Engineer: The target is an RNA-binding protein from a Paracoccaceae bacterium.

Target sequence: MKELEHCRIDKWLWACRFFKTRSISHKVVEHGKVRLNGRKLRKPSTLLRITDVITLTRGDSVIVVRVLSLPLHRGSAKNSADWYANI

Starting nanobody, numbered sequentially along the chain: QVQLVESGGGLVQAGGSLRLSCTASGYTVGFNLMAWYRQAPGKERELVAAITYDGNTRYADSVKGRFTISRDNTKNTVSLQMDSLKPEDTAVYYCNAIYVYRGSRQTEDFWGQGTQVTVSS

The two are predicted to dock like this:
């Protein structure tokens, strides 16, 4: 198995390059800017699984993605885009 | 035009087994994710199992240990082996496949028409 079965949402957001640092990802979740499967999250350690749907508020934009992969490390811009599907 | 065609549904006694199969016709593309969902009357559609191109899987808690998802990437086929079936597993089962276009970043989400699984007590 090349991928994690679960991944913390704060780490995943950072690994997929939605945020520059894990600390920023952590704070974004704590501040209620993220929904998982329609439910607002405040716990950055919440575990993701493939097929989960994440709604992220980033400035004035709302981004909705489906989790397709749970990587072990932060990705390049090219590789990380394969790890989620925009909805 | 991609179409997903499910087969293998039917009527089975509790404790029995069924194997669902779903094949994508049309282009031969490697889907990023393939999955089975189910919907019982009066309930919302729920994930049953999913499998990534690389073979990573997820199962709903209610089916773990009883169902096994697998895929054949050369035939664009996903299968669901359903063992130890219960009346609660009665539902329409839908095949789902997701493809992400790298250049445009567009996502296509394909669904089959569904196959009925009925488990009698």
């Amino acid at each position: 198995m090349k991928e994690l079965e679960h991944c913390r949402i704060d780490k995943w957001l950072w690994a997929c390059r939605f945020f520059k640092t894990r600390s920023i990802s952590h704070k974004v979740v704590e501040h209620g800017k993220v929904r998982l499967n329609g439910r607002k999250l405040r716990k950055p350690s919440t575990l993701l699984r493939i097929t989960d749907v994440i709604t992220l508020t980033r400035g004035d934009s709302v981004i909705v993605v489906r989790v397709l992969s749970l990587p072990l490390h932060r990705g390049s811009a090219k590789n990380s885009a394969d790890w989620y599907a925009n909805i | 035009q991609v179409q997903l065609v499910e087969s293998g549904g039917g009527l089975v006694q509790a404790g029995g087994s069924l194997r669902l199969s779903c094949t994508a016709s049309g282009y031969t593309v490697g889907f990023n994710l393939m999955a089975w969902y189910r919907q019982a009357p009066g309930k919302e559609r729920e994930l049953v199992a999913a499998i990534t191109y690389d073979g990573n899987t997820r199962y709903a808690d209610s089916v773990k240990g009883r169902f096994t998802i697998s895929r054949d990437n050369t035939k664009n086929t996903v299968s669901l082996q359903m063992d130890s079936l219960k009346p609660e597993d009665t539902a329409v089962y839908y095949c789902n496949a997701i493809y992400v276009y790298r250049g445009s970043r567009q996502t296509e989400d394909f669904w089959g028409q569904g196959t009925q699984v009925t488990v009698s007590s």

Analyst: Every structure and outcome discussed here is a computed prediction, and none is a laboratory measurement.

Engineer: How does L33V/D54S/Y59N/R102Y, spread over all three CDRs, compare with the starting template?

Analyst: It is predicted to be damaging, and no reliable complex emerges. In the template, binder Leu33 rests against target Thr51 and Leu68, and binder Arg102 forms a salt bridge with target Asp82. Valine has less reach and tyrosine has no positive charge, but the blame cannot be divided among four simultaneous mutations.

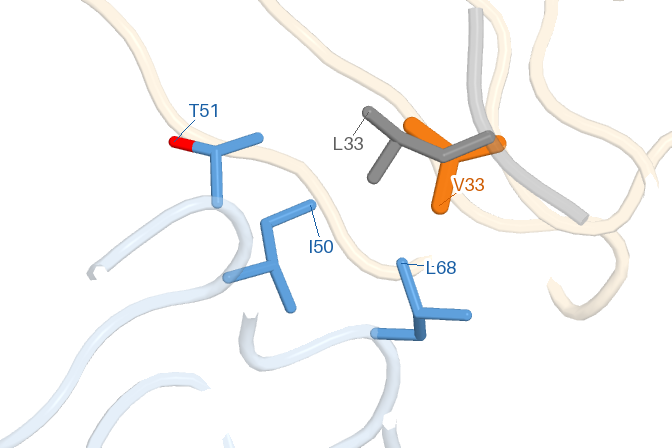
L33V is shown with the old side chain in gray, the new one in orange, and target Ile50, Thr51 and Leu68 in blue. Each close-up shows one of several predicted models, with close polar atoms joined by dashes; the discussion ignores those that don't recur across predictions.

Engineer: What about N56H, in CDR2?

Analyst: That is predicted to be tolerated, without benefit, so the template stays. Binder Asn56 hydrogen-bonds to target Glu3, whereas histidine only grazes target Met1, Glu3 and Ile50. The bond to Glu3 therefore seems to contribute little.

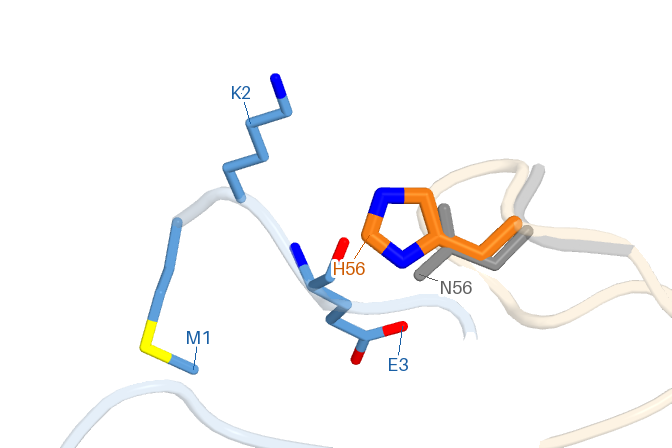
N56H is shown with target Met1, Lys2 and Glu3.

Engineer: And R58H, further along CDR2?

Analyst: The calculation strongly disfavors it. Binder Arg58 lies against target Arg49 and Ile50, hydrogen-bonds to Thr51 and the Ile50 backbone, and makes a salt bridge with Asp52. Histidine is shorter and mostly neutral, so it probably cannot sustain that network, which seems to outweigh any repulsion from target Arg49. The mutant has no dependable placement on the target.

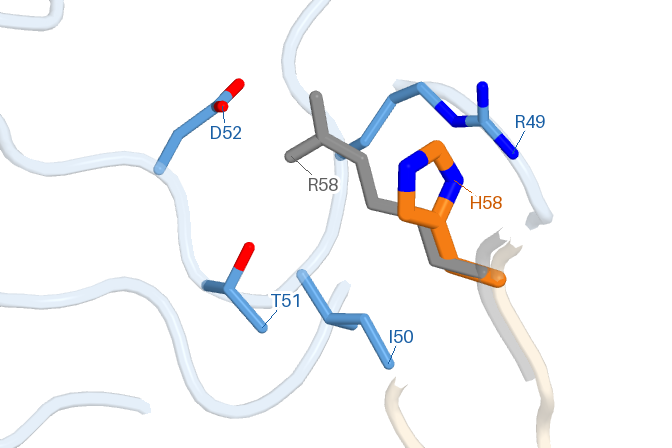
R58H is overlaid on the template's pose beside target Arg49, Ile50, Thr51 and Asp52.

Engineer: What does Y53R do in the same loop?

Analyst: It is predicted to be advantageous and becomes the template. Binder Tyr53 has no lasting contact, while arginine forms a salt bridge with target Asp82. Binder Asn32 also gains a hydrogen bond to that aspartate's backbone. The likely benefit is that an idle position now supplies a complementary charge.

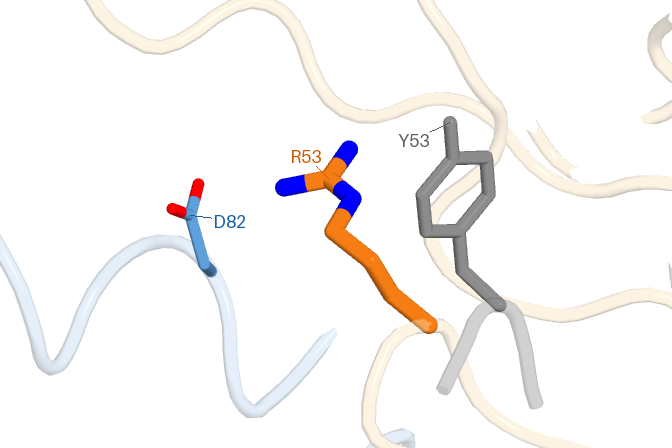
Y53R is shown with target Asp82.

Engineer: How does N32D/T52Q/R53E/R58A fare, across CDR1 and CDR2?

Analyst: It is predicted to be severely damaging, with no credible bound arrangement. Binder Asn32 and Arg53, which both contact target Asp82, become acidic and may repel it. Alanine strips away the side chain behind the Arg58 network, and glutamine adds bulk where binder Thr52 meets target Ile50. Any of these could contribute.

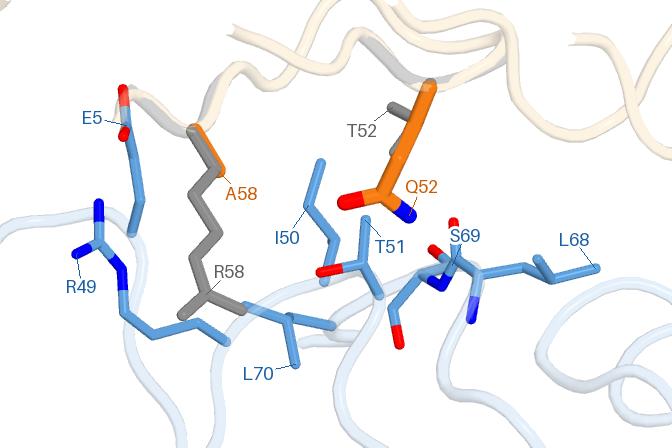
R58A and T52Q are overlaid on the template's pose near target Arg49, Ile50, Thr51 and Ser69.

Engineer: What happens with R102S, in CDR3?

Analyst: The calculation is indifferent, and the template keeps arginine. Binder Arg102 leans on target Asp82 and pairs with its charge, while serine hardly reaches it. This salt bridge appears dispensable, perhaps because binder Arg53 already engages the same aspartate.

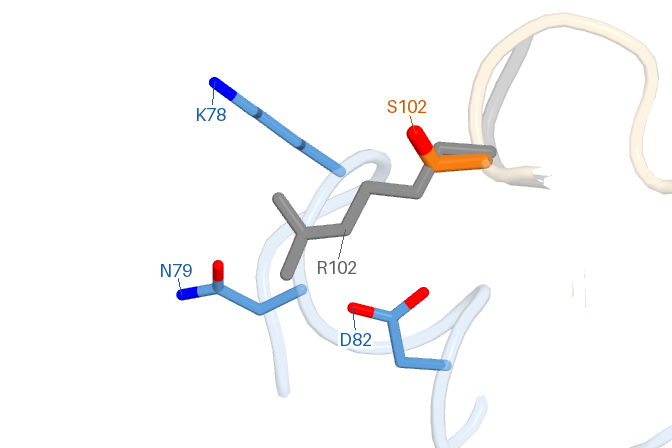
R102S is shown with target Lys78, Asn79 and Asp82.

Engineer: And the charge reversal R58E, in CDR2?

Analyst: It is heavily disfavored by the calculation. The new glutamate and binder Asp61 both form salt bridges with target Arg49, but the arginine's links to target Ile50, Thr51 and Asp52 disappear, and binder Val100 leaves target Ala85. Turning a nearby repulsion into an attraction apparently cannot repay the loss of that network.

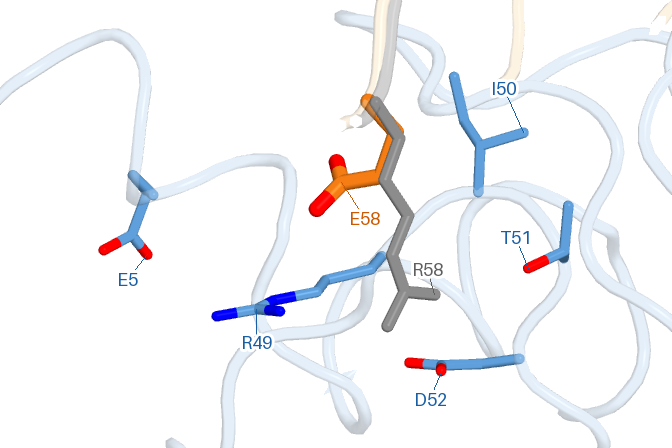
R58E is shown with target Glu5, Arg49, Ile50, Thr51 and Asp52.

Engineer: What about F31L/T52S/G55W/Q106R, involving all three CDRs?

Analyst: This mutant is favored by the calculation, and all four mutations enter the template. Binder Ser52 keeps the threonine's contact with target Ile50 and adds Ser69. At two previously unengaged positions, binder Trp55 lies against target Glu3 and binder Arg106 hydrogen-bonds to the target's Ile87 backbone. Binder position 31 stays out of steady contact.

The neighbors shift too. Binder Asp54 gains a hydrogen bond to target Ser69, and binder Asn56 meets target Ile50 and bonds to the Leu70 backbone. Meanwhile binder Asn32 releases target Leu68 and Asp82, and framework Leu47 leaves target Thr51. A closer fit of CDR2 may explain the gain, though no single mutation can be credited.

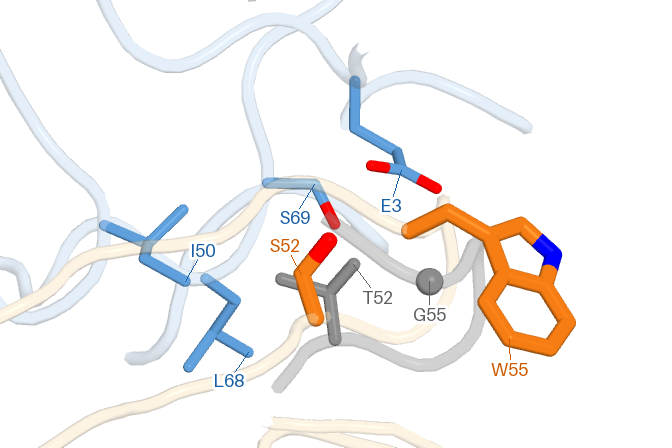
T52S and G55W are shown with target Glu3, Ile50, Leu68 and Ser69.

Engineer: How does L33E, in CDR1, turn out?

Analyst: It is predicted to be highly damaging, and the binder cannot be placed with confidence. In this template, binder Leu33 sits against target Ile50. Glutamate would bring a charge to that nonpolar surface, probably giving up water without finding a compensating partner.

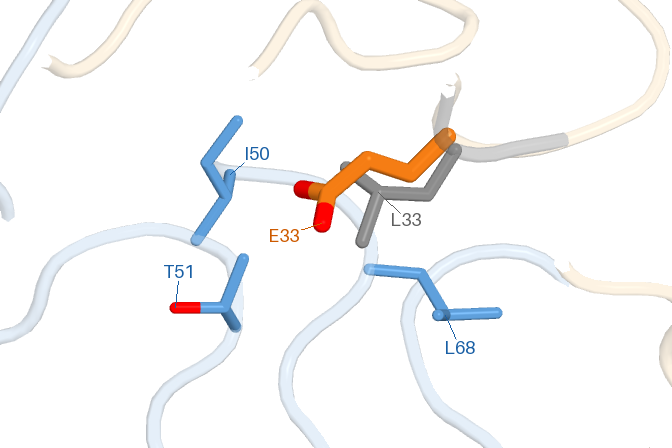
L33E is overlaid on the template's pose beside target Ile50, Thr51 and Leu68.

Engineer: And T28I, also in CDR1?

Analyst: The calculation favors it, so it joins the template. Neither threonine nor isoleucine holds a contact with the target. Elsewhere, binder Asn32 regains target Leu68 and its hydrogen bond to the Asp82 backbone, and binder Asn56 settles against target Ser69. The effect may be indirect, through loop shape, but the contacts do not establish how.

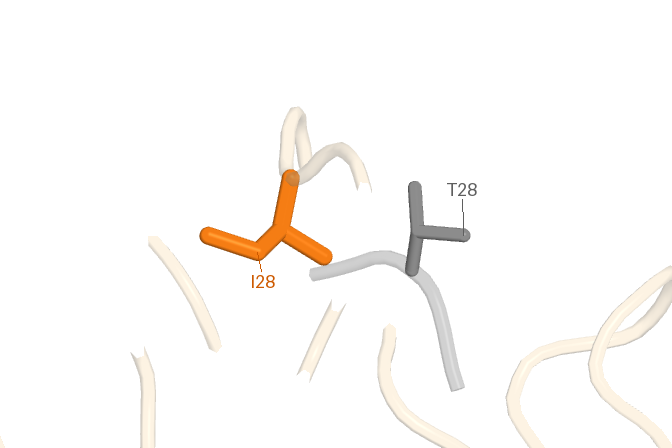
T28I is shown with the previous binder laid onto the new pose and no target residue near enough to draw.

Engineer: What does G103R do in CDR3?

Analyst: It is predicted to be neutral and is not carried forward. Neither glycine nor arginine engages the target steadily, so the added charge seems to find no partner.

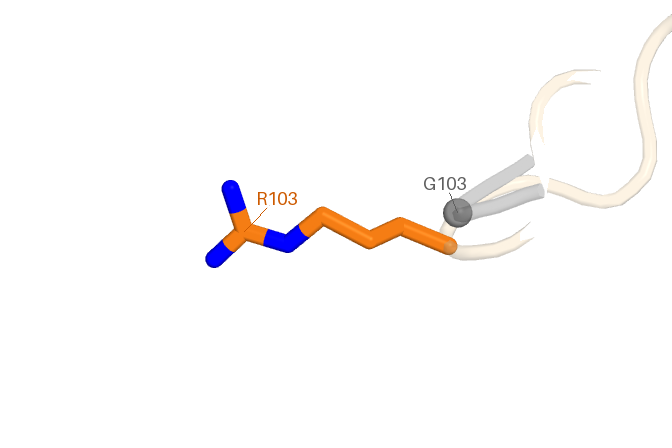
G103R is shown with no target residue close enough to draw.

Engineer: What about I51L/S52A/R105Q/T107L, in CDR2 and CDR3?

Analyst: That combination is strongly disfavored by the calculation and yields no trustworthy complex. In the template, binder Arg105 lies along target Ala81, Tyr84 and Asn86. It hydrogen-bonds to Tyr84 and the Ala81 backbone, and its own backbone pairs with that of Asn86. The shorter, uncharged glutamine may not span this patch. Alanine also removes the hydroxyl of binder Ser52 beside target Ile50 and Ser69, while binder Ile51 and Thr107 have only glancing contacts to lose. The individual effects remain unresolved.

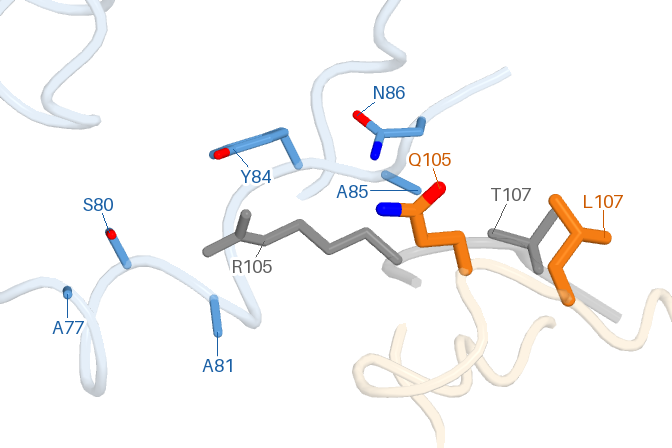
R105Q and T107L are overlaid on the template's pose near target Ala81, Tyr84, Ala85 and Asn86.

Engineer: How does N56Y fare in CDR2?

Analyst: It is predicted to be damaging. Binder Asn56 now hydrogen-bonds to the backbones of target Leu4 and Leu70 and nestles among Ile50, Ser69 and Leu70. Tyrosine keeps the Leu70 bond and touches Leu4, but loses the Leu4 bond and the Ser69 contact. A compact amide seems to suit these backbone groups better than a large ring. The tolerance of histidine belongs to the starting template, which lacks these bonds.

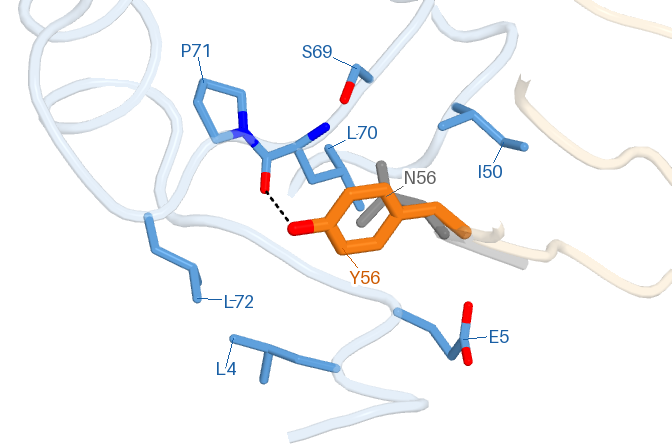
N56Y is shown with target Leu4, Ile50, Ser69 and Leu70.

Engineer: And R102P, in CDR3?

Analyst: Proline is predicted to be tolerated, leaving the template as it is. Binder Arg102 no longer has a persistent contact, and proline makes none. Together with the serine result, this suggests that the interface asks little of this side chain.

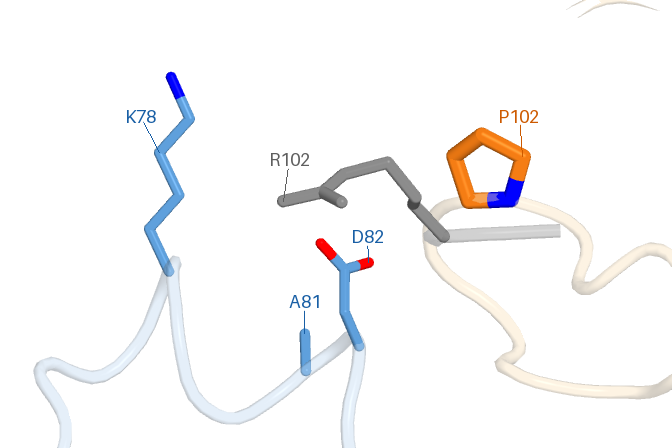
R102P is shown with target Lys78, Ala81 and Asp82.

Engineer: What happens with Y59T, at the end of CDR2?

Analyst: The calculation neither favors nor disfavors it, so tyrosine stays. Both side chains merely brush target Arg49, and the aromatic ring appears to add little there.

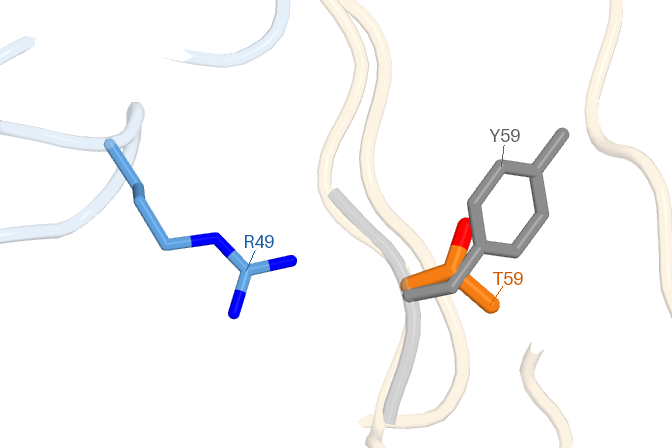
Y59T is shown with target Arg49.

Engineer: What about R53S/D54Y/N56Q/R58W, all within CDR2?

Analyst: It is disfavored by the calculation. Binder Ser53 loses the salt bridge to target Asp82. Binder Trp58 still covers target Arg49 and Ile50 but lacks the arginine's polar bonds, and binder Gln56 keeps the backbone bond to target Leu70 while losing the one to Leu4. Binder Tyr54 trades a hydrogen bond with target Ser69 for one with Asp82.

Elsewhere, binder Ile98 and Val100 pick up target Leu68 and Ala81 respectively, while binder Leu33 and Ala50 leave target Ile50. The new contacts seem not to make up for the lost ones, although each mutation's share is unknown.

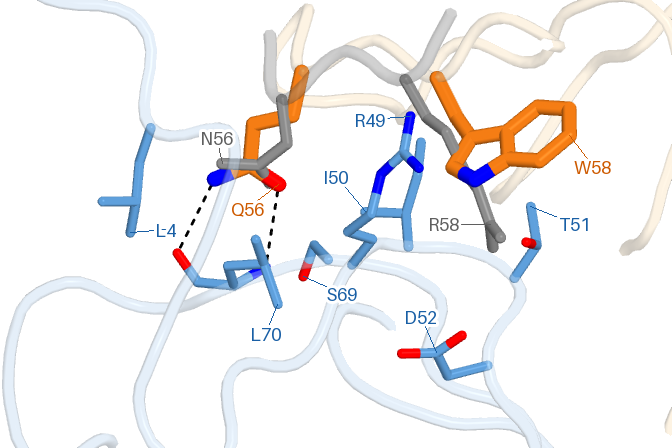
N56Q and R58W are shown with target Leu4, Arg49, Ile50, Asp52 and Leu70.

Engineer: And I51V/S52T/R53H/N56D, in the same loop?

Analyst: This one is predicted to be very damaging. Binder His53 does not keep the salt bridge with target Asp82, and binder Asp56 retains only target Ile50, perhaps because its side chain cannot donate hydrogen bonds as asparagine's does. Binder Thr52 loses target Ser69, and binder Val51 has no stable contact. Binder Leu33 and Ala50 again part from target Ile50. New hydrogen bonds from binder Tyr59 to target Arg49 and from binder Thr107 to target Asn86 apparently cannot offset the combined losses.

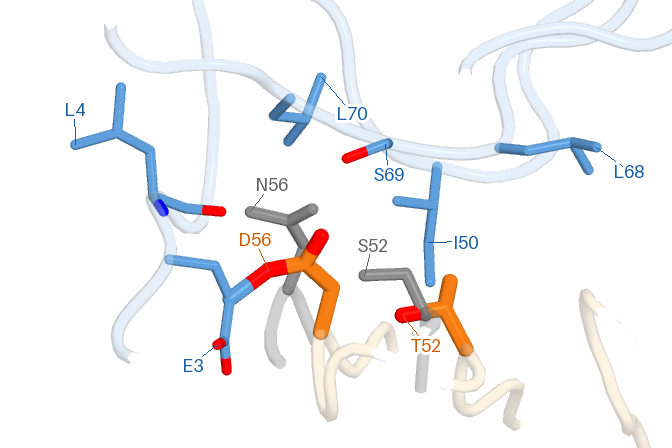
N56D and S52T are shown with target Leu4, Ile50, Ser69 and Leu70.

Engineer: What does V29S do in CDR1?

Analyst: It is predicted to be tolerated but brings no gain, so valine remains. Neither residue keeps in touch with the target, which may be why the change in polarity matters so little.

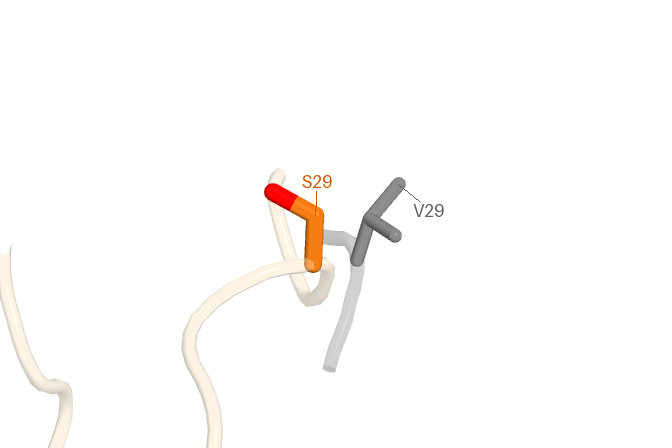
V29S is shown with no target residue within drawing distance.

Engineer: How does R53E/R58I/S104T/R105N fare, across CDR2 and CDR3?

Analyst: The calculation disfavors it sharply and finds no convincing binding mode. Binder Glu53 would face the like charge of target Asp82, and binder Ile58 cannot make the arginine's polar bonds. Binder Asn105 may be too short for the patch around target Tyr84. Binder Ser104 bonds to target Asn86 through its backbone, which threonine could in principle preserve. The lost arginines are plausible causes, but this mutant does not separate them.

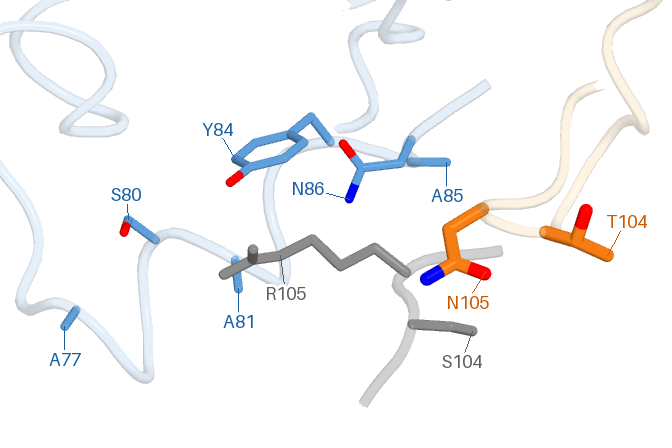
R105N and S104T are overlaid on the template's pose near target Ala81, Tyr84, Ala85 and Asn86.

Engineer: Which design comes out best overall?

Analyst: The one carrying T28I/F31L/T52S/Y53R/G55W/Q106R. The calculation favors it by a wide margin over the start and models its interface with confidence.

Its sequence is: QVQLVESGGGLVQAGGSLRLSCTASGYIVGLNLMAWYRQAPGKERELVAAISRDWNTRYADSVKGRFTISRDNTKNTVSLQMDSLKPEDTAVYYCNAIYVYRGSRRTEDFWGQGTQVTVSS

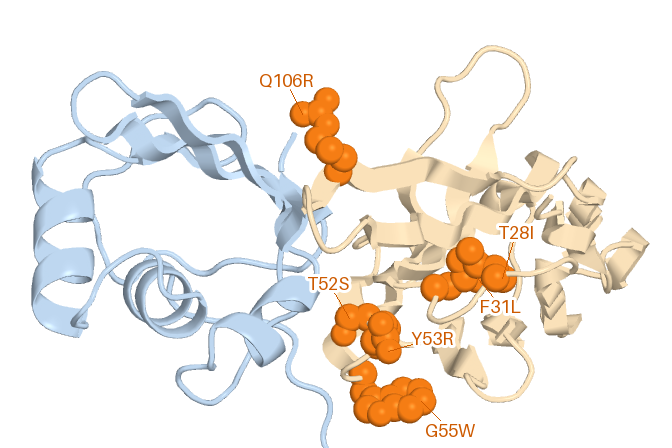
The whole final complex is shown with the target in pale blue, the binder in pale orange, and side chains that differ from the start as orange spheres.

Engineer: What does this target want from a binder?

Analyst: The predictions favor an interface centered on CDR2, with arginine at binder position 58 to engage target Ile50, Thr51 and Asp52, and arginine at 53 to pair with target Asp82. Single mutations support both. They also favor compact polar side chains around target Ser69 and Leu70: binder Asn56 most clearly, with Ser52 and Asp54 supported only by contacts and combined mutations.

Binder Leu33 and Ala50 give nonpolar cover to target Ile50, while binder Leu33 and Asn32 meet target Leu68. Isoleucine is favored at binder position 28 despite having no steady contact. In CDR3, binder Arg105 and the Ser104 backbone hold the target stretch from Ala81 to Asn86, though neither is mutated alone.

The predictions argue against an acid at binder position 33, tyrosine at 56 once its backbone bonds have formed, and giving up Arg58 to attract target Arg49. Acids at binder position 53 also look unsuitable, on the evidence of combined mutants. Binder positions 29, 59, 102 and 103 accept the single substitutions tried, with no predicted gain in binding.